The target was an AraC-type arabinose-binding/dimerisation domain-containing protein from the Microgenomates group.

Target sequence: MKYKYSAKEAKKINKHGIDLTVYPTNIKSANVVYVSLEKGHFQEFLDKKSWYIYYIIEGKGTFFLNGEKVEVQPTDILAIPPKTRIHYFGKMKMVLTTTPAFNPKNEEHIRFINESEASSK

Starting nanobody binder, numbered sequentially along the chain: EVQLVESGGGLVQAGGFLRLSCELRGSSFSTDNVAWFRQAPGKEREFVAGMFGSASYAEFVKGRFTISRDNAKSTVYLQMSSLKPEDTAIYFCARADEGYWMYFPENYKYWGRGTQVTVSS

Co-folded model of the target and the binder:
Amino acid sequence: MKYKYSAKEAKKINKHGIDLTVYPTNIKSANVVYVSLEKGHFQEFLDKKSWYIYYIIEGKGTFFLNGEKVEVQPTDILAIPPKTRIHYFGKMKMVLTTTPAFNPKNEEHIRFINESEASSK
Amino acid sequence: EVQLVESGGGLVQAGGFLRLSCELRGSSFSTDNVAWFRQAPGKEREFVAGMFGSASYAEFVKGRFTISRDNAKSTVYLQMSSLKPEDTAIYFCARADEGYWMYFPENYKYWGRGTQVTVSS
């Protein structure tokens, strides 16, 4: 039974301004990714089936959840149910857990976010 | 029984462009869960871009490559621009049953034979 996945096994993906570190755990009930960003996630999206649970490790930022502004700081958790529109700004490091595990077929694109919005928000 | 047939590779000068095609042949099927991987000599296959509801890209190709599809032709395309010698590789298209773990070659059941892309300096 393999329990440990090291950073050497992970894949680094840049997606709409955020950097994701994805580990090959192959667990369909949940996925855990490391998220790092300097300015924002420049796509508003929703997931039709998965909860998005963000634990804030470092930095600070602002999430917009169905348009509601939510400020976050280290040690905060956001527990975001399915079908919630999400975008966010800030310089942050986070752990994202999706349950069930992220499947891109369940992700819906809402709109692109202009980077100037991060400066005014 | 999905057969994937790549075409459009070739020799091109640095800064040039190519359009790769991946035709899905067999009985009725969709272009969902199709991704492009590449393999340089002595290296492992690495994710380039994938179509899982929406497009996803590896960090190293963001801004230079565009994945698209034409469902009427059962074809997925990779438009490559600003090509660099480091992009020299065999490019494979691959299809998975599910969208989980899209960045990992082990997730994909169906593979084309590949098309060579060579970028000269």
């Amino acid at each position: 039974m393999k329990y440990k996945y090291s950073a050497k096994e992970a894949k680094k993906i840049n997606k709409h301004g955020i950097d994701l570190t994805v580990y090959p755990t192959n667990i369909k009930s949940a996925n855990v990714v490391y998220v790092s960003l300097e300015k924002g996630h420049f796509q508003e999206f929703l997931d039709k089936k998965s909860w998005y649970i963000y634990y804030i490790i470092e930095g600070k930022g602002t999430f917009f959840l169905n348009g509601e502004k939510v400020e976050v700081q280290p040690t905060d958790i956001l527990a975001i149910p399915p079908k919630t529109r999400i975008h966010y700004f800030g310089k942050m490091k986070m752990v994202l857990t999706t349950t069930p595990a992220f499947n891109p077929k369940n992700e819906e694109h809402i709109r692109f976010i202009n980077e100037s919005e991060a400066s005014s928000k | 029984e999905v057969q994937l047939v790549e075409s459009g590779g070739g020799l091109v000068q640095a800064g040039g462009f190519l359009r790769l095609s991946c035709e899905l042949r067999g009985s009725s099927f969709s272009t969902d869960n199709v991704a492009w991987f590449r393999q340089a000599p002595g290296k492992e296959r690495e994710f380039v871009a994938g179509m899982f509801g929406s497009a996803s890209y590896a960090e190293f190709v963001k801004g230079r490559f565009t994945i698209s599809r034409d469902n009427a032709k059962s074809t997925v395309y990779l438009q490559m621009s600003s090509l660099k010698p480091e992009d020299t590789a065999i490019y494979f298209c691959a299809r998975a049953d599910e969208g989980y773990w899209m960045y990992f070659p082990e997730n994909y059941k169906y593979w084309g034979r590949g098309t060579q892309v060579t970028v000269s300096s």

All structures and outcomes below were predicted by computation, and none was measured.

The first mutant, with serine in place of the binder's Gly53 in CDR2, was predicted to bind better than the starting design. The start had no reliably modelled position on the target, whereas Ser53 lay against target Glu107 and hydrogen-bonded to it. The hydroxyl may have given the loop an anchor. This mutant became the current lead.

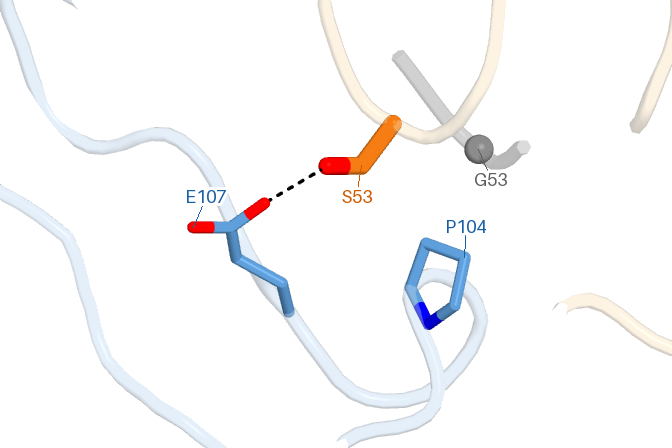
Serine (orange) in place of Gly53 (gray), with target Pro104 and Glu107 (blue). Each close-up shows one of several predicted models, with close polar atoms joined by dashes; some don't hold up in repeat predictions, and the text doesn't count them.

According to the model, tyrosine in place of Asn107 in the binder's CDR3 left binding about the same. The ring rested on target Asn26, which asparagine had only grazed, but binder Tyr100 lost its contact with target Phe102. Gain and loss may have cancelled, and the mutation was not kept.

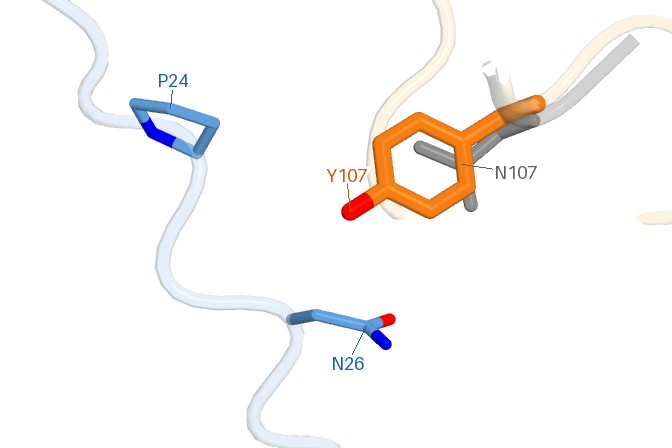
Tyrosine in place of Asn107, with target Pro24 and Asn26.

With leucine in place of Tyr100 in CDR3, binding was likely to be far poorer. Tyrosine had nestled against target Lys28, Ala101, Phe102 and Asn103, and the mutant could not be placed with confidence. A smaller, branched side chain probably could not cover that patch as the ring had. Tyr100 stayed.

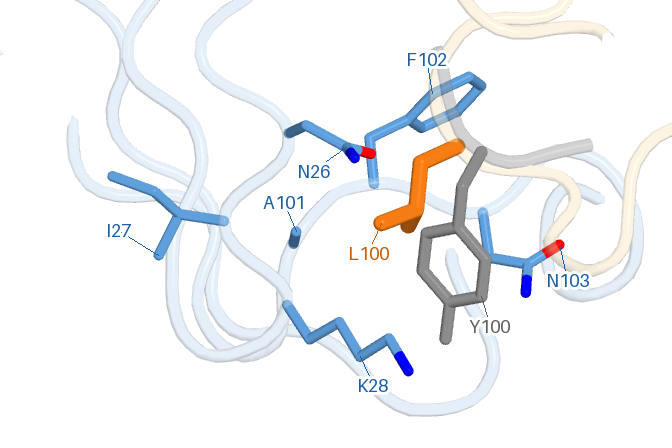
Leucine in place of Tyr100, with target Lys28, Ala101, Phe102 and Asn103.

The form with lysine in place of Thr31 in CDR1 was predicted to grip the target more tightly. Neither residue made a persistent contact with the target, so the contacts did not explain the gain. Lys31 joined the current lead.

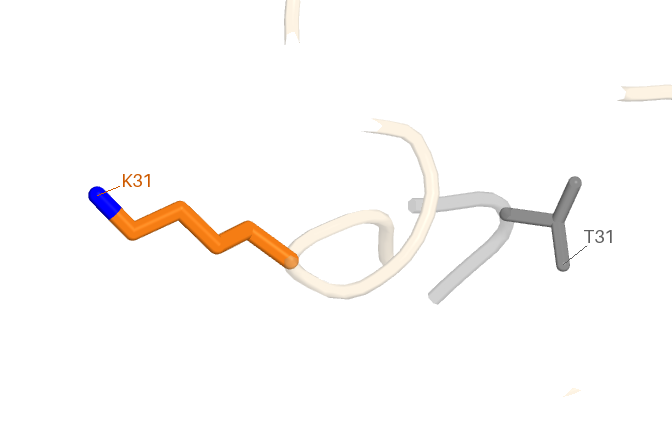
Lysine in place of Thr31, with the old binder laid onto the new pose and no target residue near enough to draw.

On a quick pass, lysine in place of Tyr57 in CDR2, together with phenylalanine in place of Tyr103 in CDR3, seemed to hurt predicted binding badly. Tyr57 had shared a backbone hydrogen bond with target Asn14, and Tyr103 had lain across the target's strand residues Lys11, Ile13 and Val22. No dependable binding mode remained. The damage could not be assigned to either mutation alone, and both were dropped.

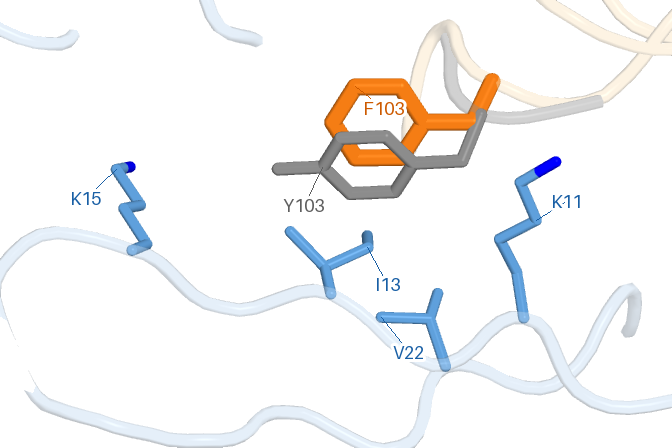
Phenylalanine in place of Tyr103, with target Lys11, Ile13, Lys15 and Val22.

With valine in place of Asn33 in CDR1, the binder was expected to outbind the current lead. Asparagine had only brushed target Pro104, while valine packed against target Lys105, plausibly suiting the hydrocarbon part of that side chain. Lys105 also gained a backbone hydrogen bond with binder Lys31 and contact with binder Phe52. Binder Ser53 shifted its hydrogen bond to the backbone of target Glu107, and binder Ser54 lost one to target His16. Val33 was carried forward.

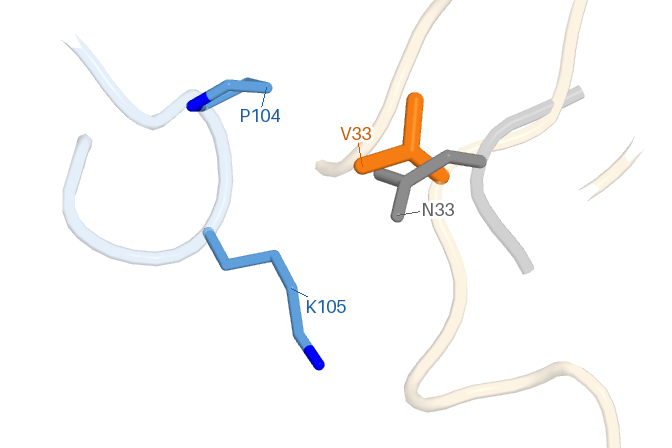
Valine in place of Asn33, with target Pro104 and Lys105.

As for the mutant with aspartate in place of Phe52 in CDR2, it was predicted to bind far worse. The ring had covered the target's helical Pro104 and Lys105, and without it the binder's placement became uncertain. A short, charged group apparently could not replace that nonpolar packing, even near a lysine. Phe52 was retained.

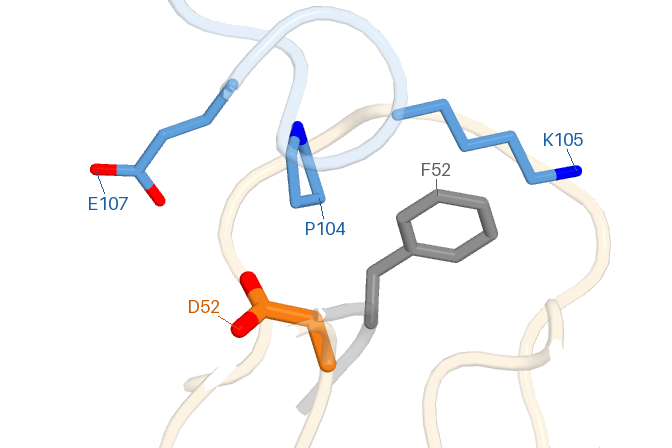
Aspartate in place of Phe52, with target Pro104, Lys105 and Glu107.

In the model, isoleucine in place of Ala55 in CDR2 left binding essentially unaffected. Alanine had skimmed target Lys15 and His16. The mutant made a backbone hydrogen bond to His16, and binder Ser54 bonded to target Lys15. These polar contacts may only have replaced bonds to water. The current lead stood.

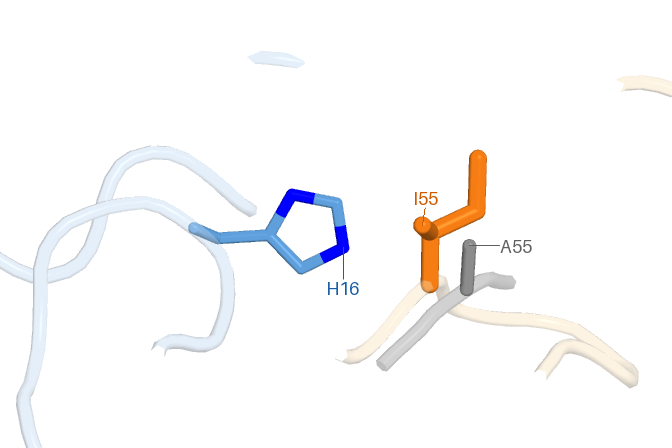
Isoleucine in place of Ala55, with target His16.

Once methionine was put in place of Gly99 in CDR3, binding was likely to be much poorer. Glycine had lightly touched target Asn103, Pro104 and Lys105, and methionine grazed only the first two. Binder Trp101 gained contact with target Val22, but the salt bridge from binder Glu98 to target Lys28 broke, suggesting that the bulk had disturbed the loop. The mutation was discarded.

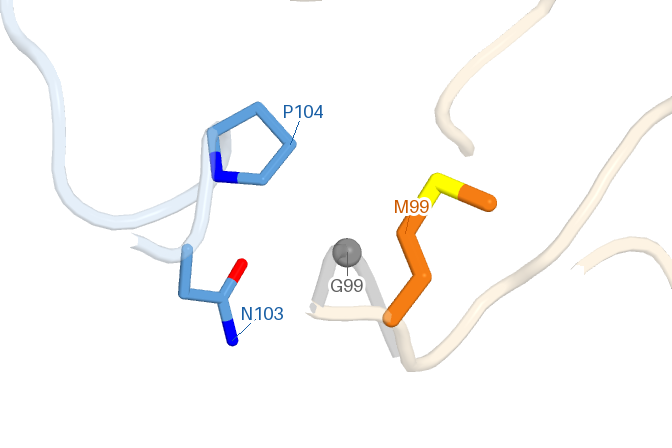
Methionine in place of Gly99, with target Asn103 and Pro104.

The binder with tryptophan in place of Tyr57 was modelled as gripping less tightly. It kept the backbone hydrogen bond with target Asn14 and added packing against target His16, while binder Lys62 came to rest on Asn14. These contacts did not account for the decline. Tyr57 stayed.

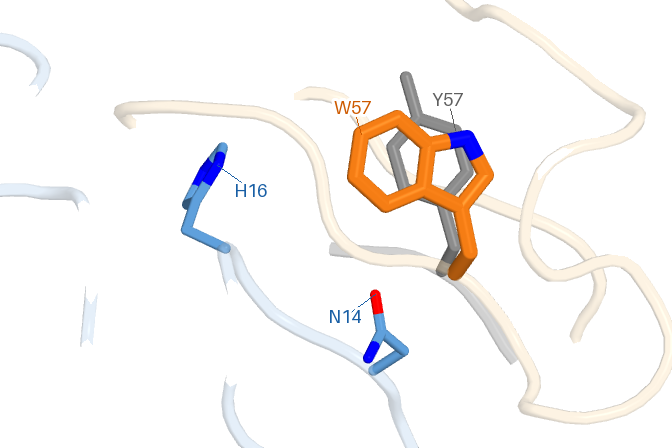
Tryptophan in place of Tyr57, with target Asn14 and His16.

At a glance, serine in place of Gly99 seemed to hurt predicted binding. Glycine's faint contacts gave way to a hydrogen bond with target Asn103 and packing against target Pro104. Taken with the methionine result, this suggested that the loop needed glycine's small size or backbone freedom more than extra contacts. Gly99 was kept.

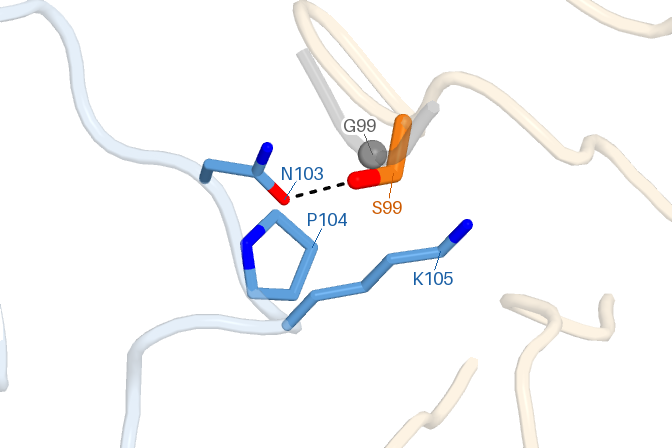
Serine in place of Gly99, with target Asn103, Pro104 and Lys105.

With arginine in place of Tyr100 and leucine in place of Met102, both in CDR3, the binder was expected to underperform the current lead by a wide margin. Leucine preserved methionine's contact with target Pro104. Arginine gave up tyrosine's seat on target Lys28, Ala101 and Asn103, and merely brushed Asn26, Phe102 and Pro104. CDR2 gained contacts with target Glu108 and His16, but binder Lys31 and Phe52 lost theirs with target Lys105, and binder Glu98 lost its salt bridge. Removing the ring was the likelier cause, though it was not isolated here. Neither mutation was kept.

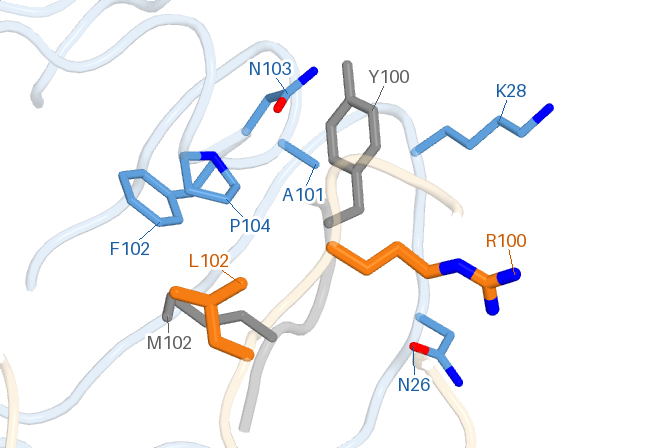
Arginine in place of Tyr100 and leucine in place of Met102, with target Asn26, Lys28 and Ala101 through Pro104.

The next mutant had glycine in place of Trp101 and alanine in place of Pro105, both in CDR3, and it was predicted to bind better. Tryptophan had leaned on target Thr25, Asn26, Ile27 and Asn31, whereas glycine made no lasting contact, nor did either residue at binder position 105. The contacts did not explain the gain, and neither mutation could be credited alone. Both entered the current lead.

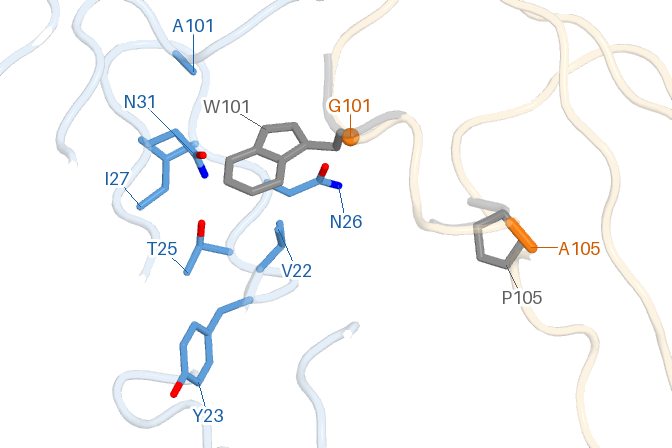
Glycine in place of Trp101 and alanine in place of Pro105, with target Thr25, Asn26, Ile27 and Asn31.

According to the model, glutamate in place of Gly99 with valine in place of Phe104, both in CDR3, sharply decreased binding. Phe104 had spanned target Lys11, Val22, Tyr23 and Pro24, and Gly99 had skirted target Asn103 through Lys105. The mutant found no convincing position. The missing ring, the new side chain at position 99 or both could have been responsible, and the pair was dropped.

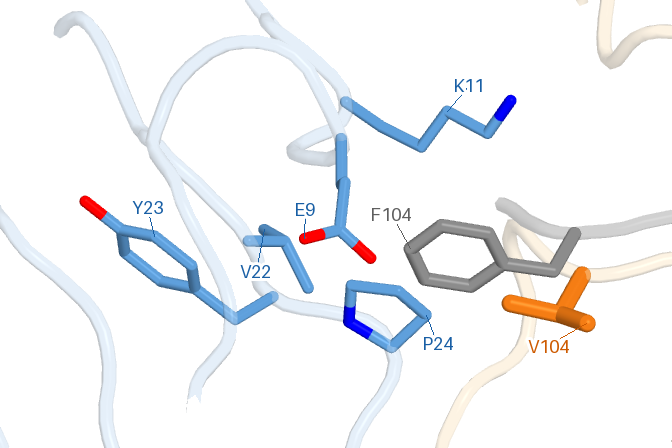
Valine in place of Phe104, with target Lys11, Val22, Tyr23 and Pro24.

With tyrosine in place of Phe52, binding was likely to be comparable. The ring still covered target Pro104 and Lys105, and binder Ser56 picked up contact with target Lys15. Set beside the aspartate result, this suggested that the ring mattered and the hydroxyl added little. The current lead was unchanged.

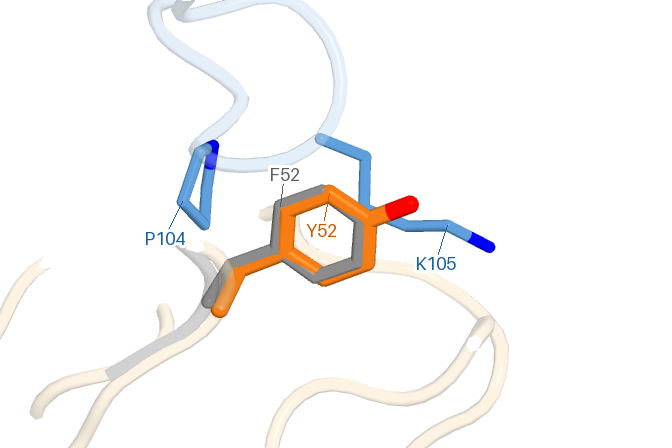
Tyrosine in place of Phe52, with target Pro104 and Lys105.

The form with aspartate in place of Glu98 and tryptophan in place of Tyr108, both in CDR3, was predicted to grip more tightly. Asp98 gave up the salt bridge to target Lys28 and only grazed target Asn103 and Lys105, while binder position 108 made no steady contact before or after. Elsewhere, binder Val33 reached target Pro104, binder Ser56 met target Lys15, and binder Gly99 formed a backbone hydrogen bond to target Asn103. The loops may have settled more snugly, though the two mutations' effects could not be separated. Both were kept.

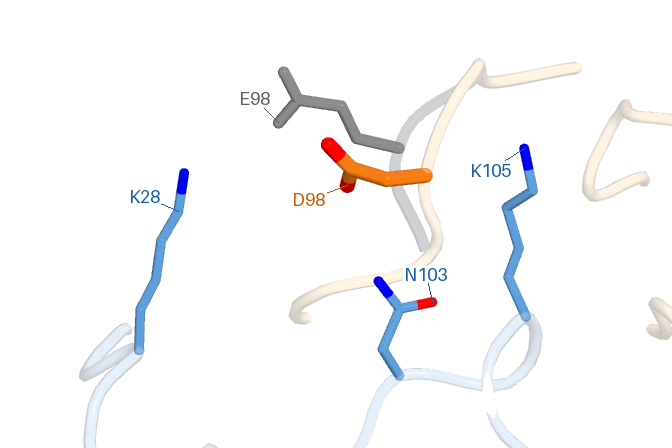
Aspartate in place of Glu98, with target Lys28, Asn103 and Lys105.

That mutant was the best overall, with a confidently modelled interface and far better predicted binding than the start. It carried Lys31, Val33, Ser53, Asp98, Gly101, Ala105 and Trp108.

Final sequence: EVQLVESGGGLVQAGGFLRLSCELRGSSFSKDVVAWFRQAPGKEREFVAGMFSSASYAEFVKGRFTISRDNAKSTVYLQMSSLKPEDTAIYFCARADDGYGMYFAENWKYWGRGTQVTVSS

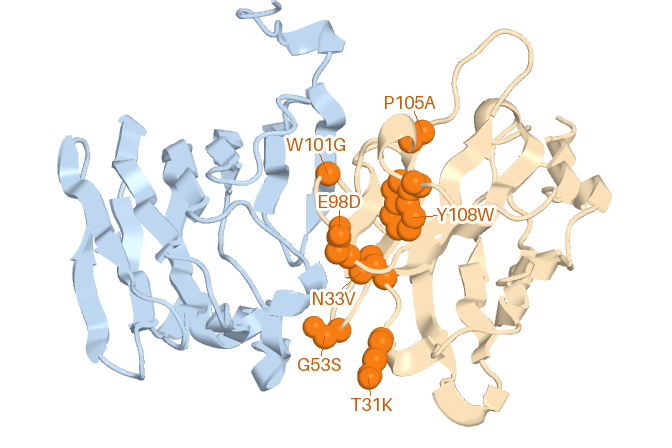
The final complex, with the target pale blue, the binder pale orange and side chains that differ from the start as orange spheres.

The predictions favored a binder that engaged two areas of the target. Around target Pro104 and Lys105, they favored nonpolar packing from binder Val33 and an aromatic ring at position 52, with Met102 alongside. Nearby, they preferred binder Tyr100 against target Lys28, Ala101 and Asn103, glycine at position 99, and a small hydrogen-bonding serine at position 53 facing target Glu107. Binder Lys31, Asp97 and Gly99 added backbone hydrogen bonds.

On the target's strands, the favored design laid aromatic Tyr103 and Phe104 over target Lys11 and Val22, and framework Phe47 against target Ile13, although none of these rings was tested alone. Binder Tyr57 and Glu59 paired backbone to backbone with target Asn14 and Lys12, respectively.

The predictions argued against leucine, and probably arginine, at binder position 100, aspartate at 52, tryptophan at 57 and adding a side chain at 99. They also gave little reason to pursue contacts for their own sake, since several new ones brought no benefit, while the packing of binder Trp101 and the salt bridge of binder Glu98 were both surrendered in mutants with better predicted binding.